# Mutational analysis of a nanobody designed against a DUF47 family protein

The target is a DUF47 family protein from Actinomycetota, possibly a single domain of it. The binding site is mostly helical, a hydrophobic patch bordered by charged residues.

Target sequence: MGIRDFIHFLEEHQDRLKRSQSLSDEEREETLREAETMVGMADAAIRELESVIVNRRLNLPEEHAVRFAQDVFLYLREEEEKIKEALREPAPRDAAEGPL

Starting nanobody: QVQLQESGGGLVQAGGSLRLSCAASGSISDVSFSTWYRQAPGKQREWVATMLRDGFKFYASSVEGRFTLSRDNAKNTVYLQMNSLKPEDTAVYYCNLKKDGRSYWGQGTQVTVSS

Here is the predicted structure of the unmutated complex.
């Protein structure tokens, strides 16, 4: 499932955000791409867990565990969206465009 | 240091299929994430799909059920099988591999889906 990997990347992104004035343009773009990927995976996990809730017969402990896991992915998703928003360029300029 | 080469793009009619390949110059058995992105002209880059080291796969909702990730460790290659293609899938597709804390990118392969 990889929740530990999600948390590790989120912590790394938060650390980079604390040093945002010292990030290179390439590091900034890479962090934005990584955050976008983490949001996508969290969204997919939330959809899969919603499908389990809707389509499977669950006992009470199972339903609580699935709902808890869903809430964890929602939190991780929200935190990565904050990373993306915080790293957006504040003012328009003729910036050099990277390969992606 | 790993070099990546995407291939398998081209022109296809709607409803058709293509398989994209991302061939690496070294072993991919220890790659943490294998990710495909796409970018259509004039649009923001879009996440498509990611496969974790252990083989779990995640797909964007726009491609789920139509696209399938796989890998062949013996050939050091990651694949994206694209079925039921739509004109909206038209884009340059990019492969990204994360290995040893570093990201490696290919140069992209064009996919064009005509109606």
């Amino acid at each position: 499932m990889g929740i530990r990997d999600f948390i590790h990347f989120l912590e790394e992104h938060q650390d980079r955000l604390k040093r945002s004035q010292s990030l290179s343009d390439e590091e900034r773009e890479e962090t934005l791409r990584e955050a976008e990927t983490m949001v996508g995976m969290a969204d997919a996990a939330i959809r899969e867990l919603e499908s389990v809730i809707v389509n499977r017969r669950l006992n009470l402990p199972e339903e609580h565990a699935v709902r808890f896991a869903q809430d964890v992915f929602l939190y991780l998703r929200e935190e990565e969206e904050k990373i993306k928003e915080a790293l957006r360029e504040p003012a328009p300029r003729d910036a050099a465009e990277g390969p992606l | 240091q790993v070099q990546l080469q995407e291939s398998g793009g081209g022109l296809v009619q709607a409803g058709g299929s293509l398989r994209l390949s991302c061939a690496a110059s070294g072993s991919i058995s220890d790659v943490s994430f294998s990710t495909w992105y796409r970018q259509a002209p004039g649009k923001q880059r879009e996440w498509v799909a990611t496969m974790l080291r252990d083989g779990f796969k995640f797909y964007a909702s726009s491609v789920e059920g139509r696209f399938t990730l796989s890998r062949d460790n013996a050939k050091n290659t990651v694949y994206l099988q694209m079925n039921s293609l739509k004109p909206e899938d038209t884009a340059v597709y990019y492969c990204n591999l994360k290995k040893d804390g570093r990201s490696y990118w290919g140069q992209g392969t064009q996919v064009t889906v005509s109606s």

All structures are computed, and every binding outcome is predicted from a modelled interface rather than measured. Numbering is sequential along each chain and follows no antibody scheme.

Initially, binder Phe33, Trp47, Thr50 and Phe58 surround target Met41, while binder Glu64 and Lys98 form salt bridges with target Arg47 and Glu34, respectively. Each variant is built from, and compared with, the best design so far.

## T50R and L52Y

With T50R and L52Y in CDR2, predicted affinity falls sharply. Binder Thr50 originally rests against target Met41, which Leu52 only grazes. The variant cannot be placed reliably, so its contacts are unknown, but two larger side chains, one charged, may crowd this hydrophobic spot.

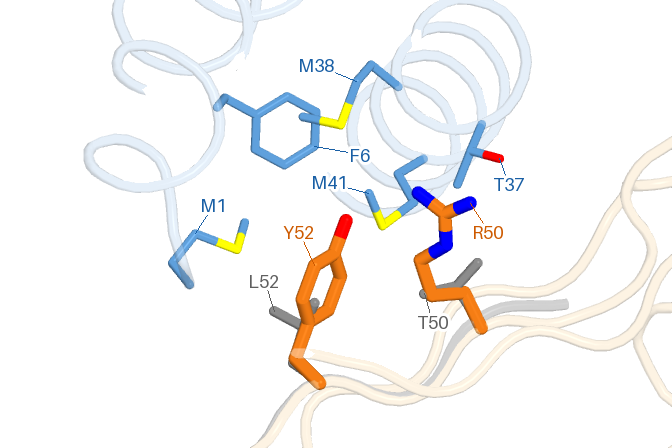
T50R and L52Y on the earlier pose, with old side chains gray, new ones orange and target residues, including Thr37 and Met41, blue. Each close-up shows one of several predicted models, with close polar atoms joined by dashes; only those that persist from model to model count as bonds in the text.

## L52F and K98R

Combining L52F with the CDR3 mutation K98R is predicted to be strongly deleterious. Binder Lys98 lies against target Phe9 and pairs with Glu34, close to Arg16. No dependable binding mode emerges for the variant. Arginine's broader head may fit poorly there, or the ring at binder position 52 may be responsible.

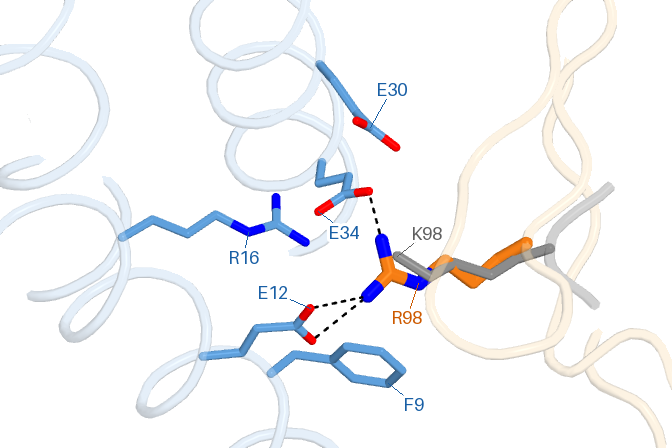
K98R beside target Phe9, Arg16 and Glu34.

## F56Y and G101E

The variant carrying F56Y in CDR2 and G101E in CDR3 outperforms the starting design in silico. Binder Phe56 only brushes target Met1, whereas Tyr56 hydrogen-bonds to target Glu48. Binder Glu101 adds marginal contact with target Glu30 where glycine has no steady partner, and binder Leu52 settles against target Met1. The new hydroxyl plausibly helps, although neither mutation is tested alone. Both are carried forward.

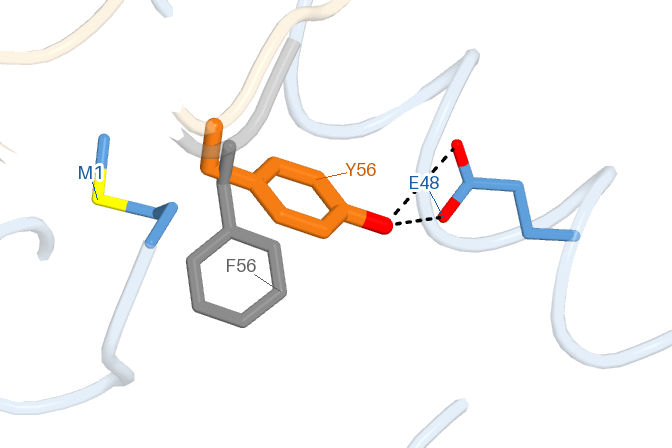
F56Y with target Met1 and Glu48.

## Y56N and S103N

Y56N together with S103N yields a predicted gain. Binder Asn56 gives up the bond to target Glu48 and merely skims Gly2. In CDR3, Ser103 hydrogen-bonds only to target Glu30, while Asn103 lies against that residue and bonds to it, Arg33 and Glu34. Binder Tyr37 also gains a bond to target Arg33, and Leu52 loses its packing with target Met1.

An amide both donates and accepts hydrogen bonds, which may suit this patch of mixed charge enough to outweigh the losses. Both mutations are kept.

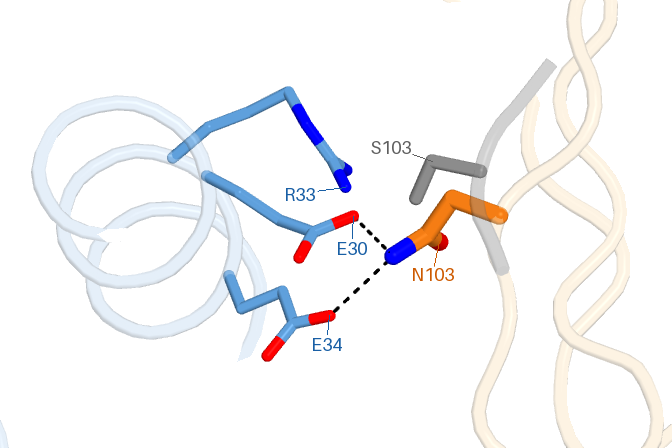
S103N among target Glu30, Arg33 and Glu34.

## F33L and T50V

F33L in CDR1, paired with T50V, is predicted to impair binding severely. Binder Leu33 retains the phenylalanine's contacts with target Phe9 and Met38 but loses Met41, while Val50 touches target Thr37 as well as Met41. Binder Asn103 loses its bonds to target Glu30 and Arg33, Tyr37 switches to the backbone of target Arg33, and Lys98 gains a salt bridge with target Glu12. This rearranged polar network may account for the loss.

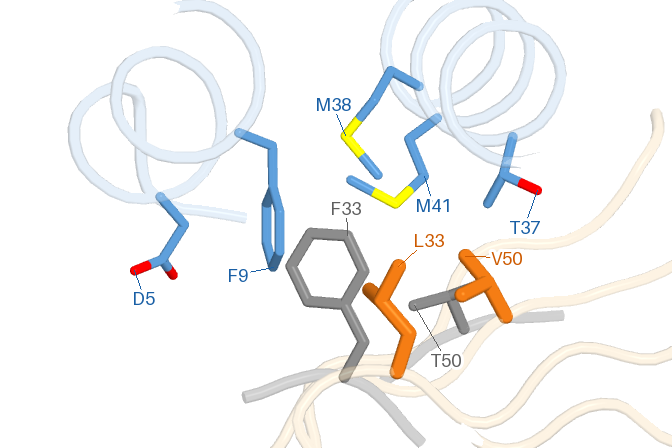
F33L and T50V near target Phe9, Thr37, Met38 and Met41.

## T50I

On its own, T50I produces a large predicted loss. Binder Thr50 sits against target Met41, but with isoleucine the complex is no longer modelled with confidence. Added hydrophobicity is thus no sure benefit beside methionine, and the position may need threonine's small size, its hydroxyl or both.

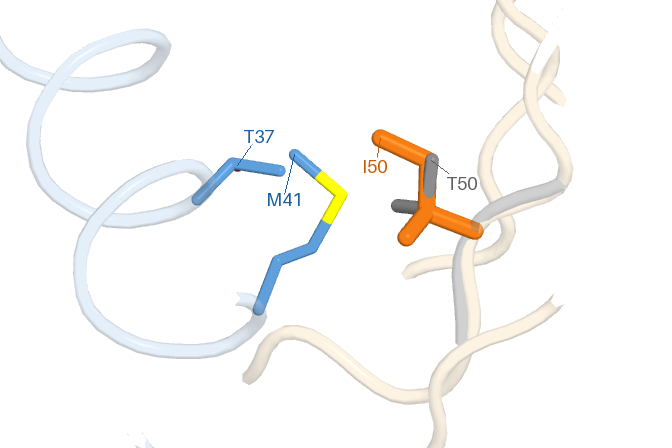
T50I overlaid on the earlier pose, with target Thr37 and Met41.

## F58M and N103Q

The F58M and N103Q variant greatly underperforms in silico. Binder Phe58 covers target Met41 and Ala44, and Asn103 bonds to the charged patch, but their replacements cannot be located reliably. Methionine lacks the flat ring and glutamine extends the amide by one carbon, so either could spoil the fit.

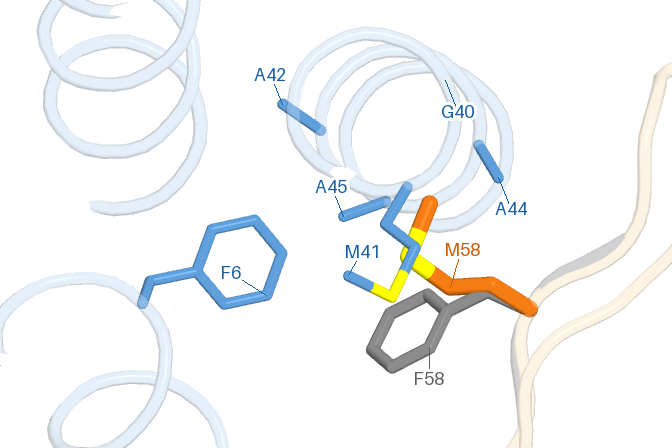
F58M on the earlier pose, near target Phe6, Met41 and Ala44.

## F33S and D54N

Predicted affinity falls steeply with F33S and D54N. Binder Phe33 contacts target Phe9, Met38 and Met41, whereas Asp54 in CDR2 has no steady partner. The variant's placement is uncertain, but a small polar serine facing hydrophobic residues seems the likelier cause.

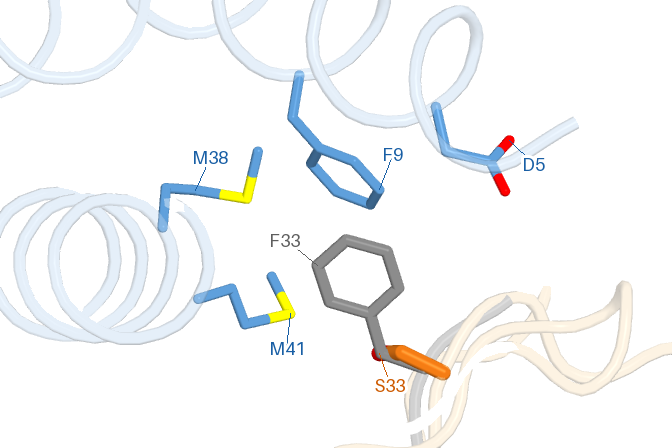
F33S on the earlier pose, facing target Phe9, Met38 and Met41.

## F33V

The single mutation F33V is predicted to be beneficial. Binder Val33 keeps contact with target Phe9 but relinquishes Met38 and Met41. Meanwhile binder Leu52 closes onto target Met41, and Phe58 gains contact with target Phe6. A compact nonpolar side chain may let these neighbours seat better. Val33 joins the best design so far.

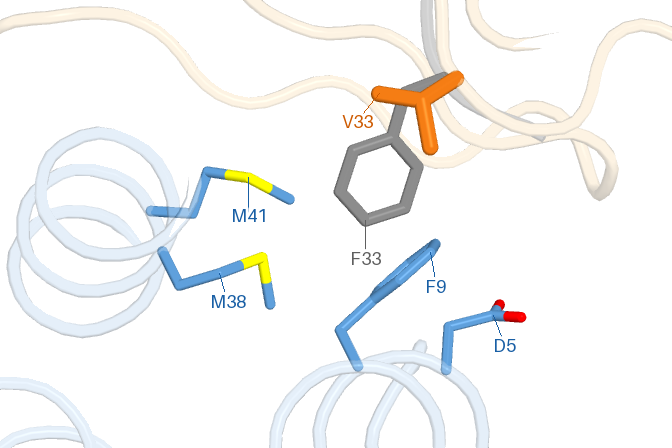
F33V with target Phe9, Met38 and Met41.

## V33T and L52G

Introducing V33T and L52G brings a large predicted loss. Beforehand, binder Val33 meets target Phe9, and Leu52 lies against target Asp5 and Met41. The variant has no trustworthy orientation, perhaps because threonine makes one hydrophobic contact more polar while glycine removes the other side chain altogether.

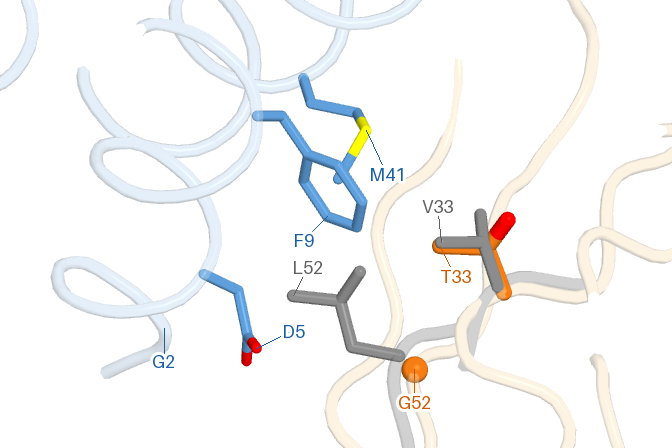
V33T and L52G on the earlier pose, beside target Asp5, Phe9 and Met41.

## L52A and D54N

L52A with D54N is predicted to be highly deleterious. Asparagine would remove the like-charge pairing of binder Asp54 with target Asp5, but alanine is probably too short to replace leucine against target Asp5 and Met41. The modelled complex is too uncertain to confirm either effect.

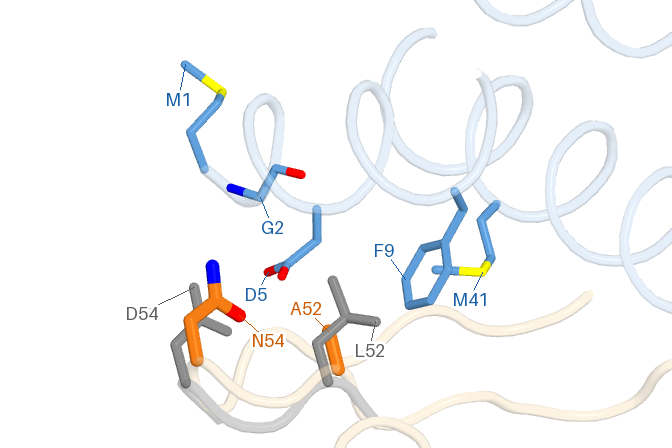
L52A and D54N on the earlier pose, near target Asp5 and Met41.

## D54H and F58V

Together, D54H and F58V are predicted to impair binding greatly. Histidine replaces the acid near target Asp5, and valine replaces the ring spanning target Phe6, Met41 and Ala44. No reliable arrangement is found, and the lost aromatic surface is a plausible reason.

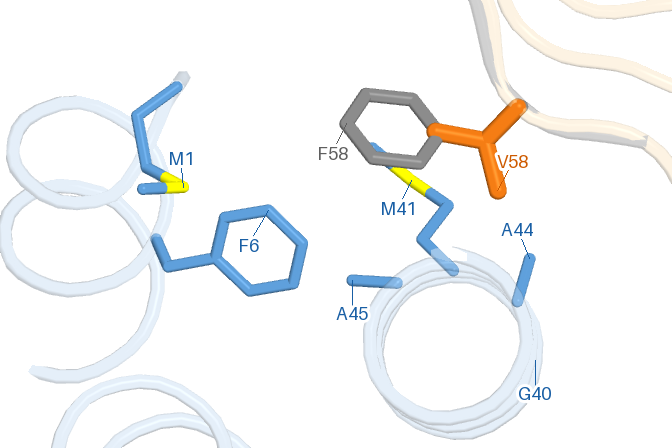
F58V on the earlier pose, with target Phe6, Met41 and Ala44.

## T50P and L52M

The variant with T50P and L52M underperforms by a wide margin in silico. Both original residues contact target Met41, and the new contacts cannot be established. Proline may distort the binder's strand, while flexible methionine may not reproduce leucine's branched shape.

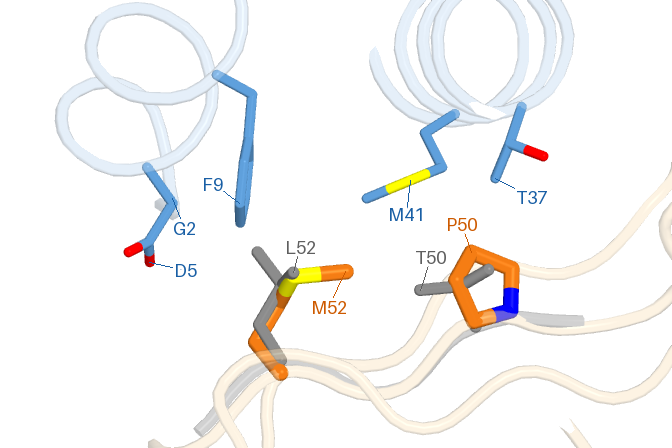
T50P and L52M on the earlier pose, near target Asp5, Thr37 and Met41.

## T35M and F58W

For T35M and F58W, predicted affinity falls markedly. Binder Thr35 in CDR1 only just reaches target Thr37, while Phe58 already lies against target Phe6, Met41 and Ala44. Both replacements are larger and could overfill the interface, though no convincing complex is available to show this.

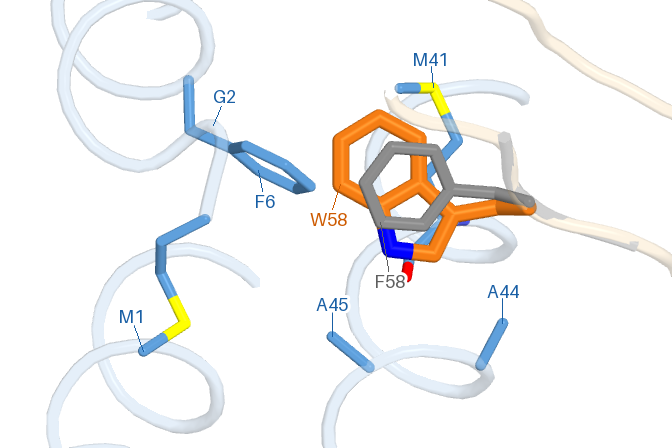
F58W on the earlier pose, beside target Phe6, Met41 and Ala44.

## D54S and E101Q

The pair D54S and E101Q is predicted to be neutral. Binder Ser54 replaces a like-charge approach to target Asp5 with a hydrogen bond. Binder Glu101, by now near target Glu12, becomes an uncharged glutamine in faint contact with it. These seemingly favorable contacts do not explain the unchanged outcome, and neither mutation is kept.

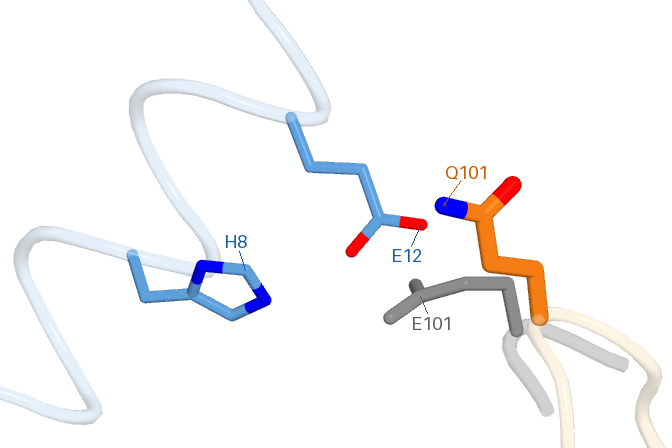
E101Q with target His8 and Glu12.

## L52V and R53N

A large predicted loss follows L52V and R53N. Binder Leu52 fits against target Asp5 and Met41, whereas Val52 only grazes target Met1 and Met41. Neither arginine nor asparagine at binder position 53 contacts the target steadily, so the shorter reach of valine is the more direct explanation.

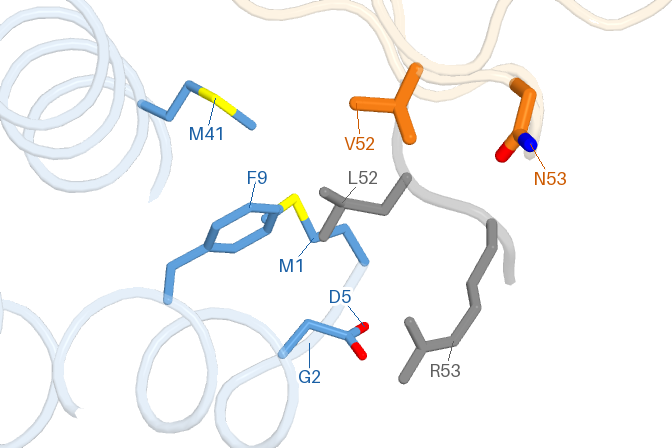
L52V and R53N with target Met1, Asp5 and Met41.

## The design with F33V, F56N, G101E and S103N

The best design overall is the one obtained on adding F33V. It carries four mutations, has a confidently modelled interface and far outperforms the starting nanobody in silico.

Final sequence: QVQLQESGGGLVQAGGSLRLSCAASGSISDVSVSTWYRQAPGKQREWVATMLRDGNKFYASSVEGRFTLSRDNAKNTVYLQMNSLKPEDTAVYYCNLKKDERNYWGQGTQVTVSS

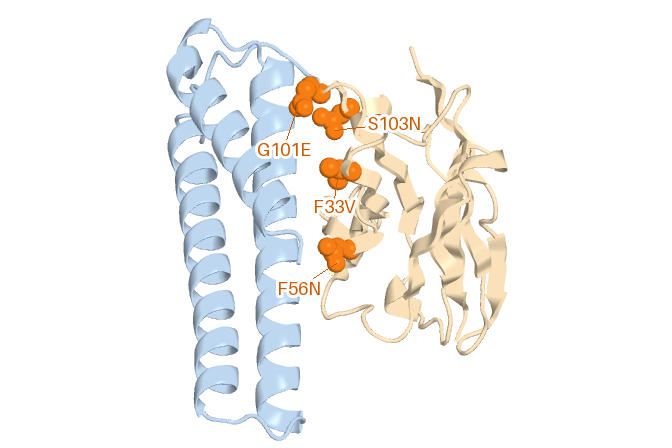
The final complex, with the target pale blue, the binder pale orange and side chains differing from the start as orange spheres.

The predictions favor a closely fitted hydrophobic centre. Binder Trp47, Thr50, Leu52 and Phe58 enclose target Met41, and a small nonpolar Val33 meets target Phe9. Single mutations support valine over phenylalanine at binder position 33 and threonine over isoleucine at 50. The case for leucine at 52 and phenylalanine at 58 is consistent but rests on paired mutations.

Around this centre, the favored design offers complementary polar groups: the short amide of Asn103 for target Glu30 and Glu34, Lys98 for target Glu34, Glu64 for target Arg47, and Tyr37 for target Thr37. Removing the binder's acids at 54 and 101 together brings no predicted benefit. The predictions argue against added bulk at binder position 50 and, less directly, against polar residues at 33 or changes of size and shape at 52 and 58.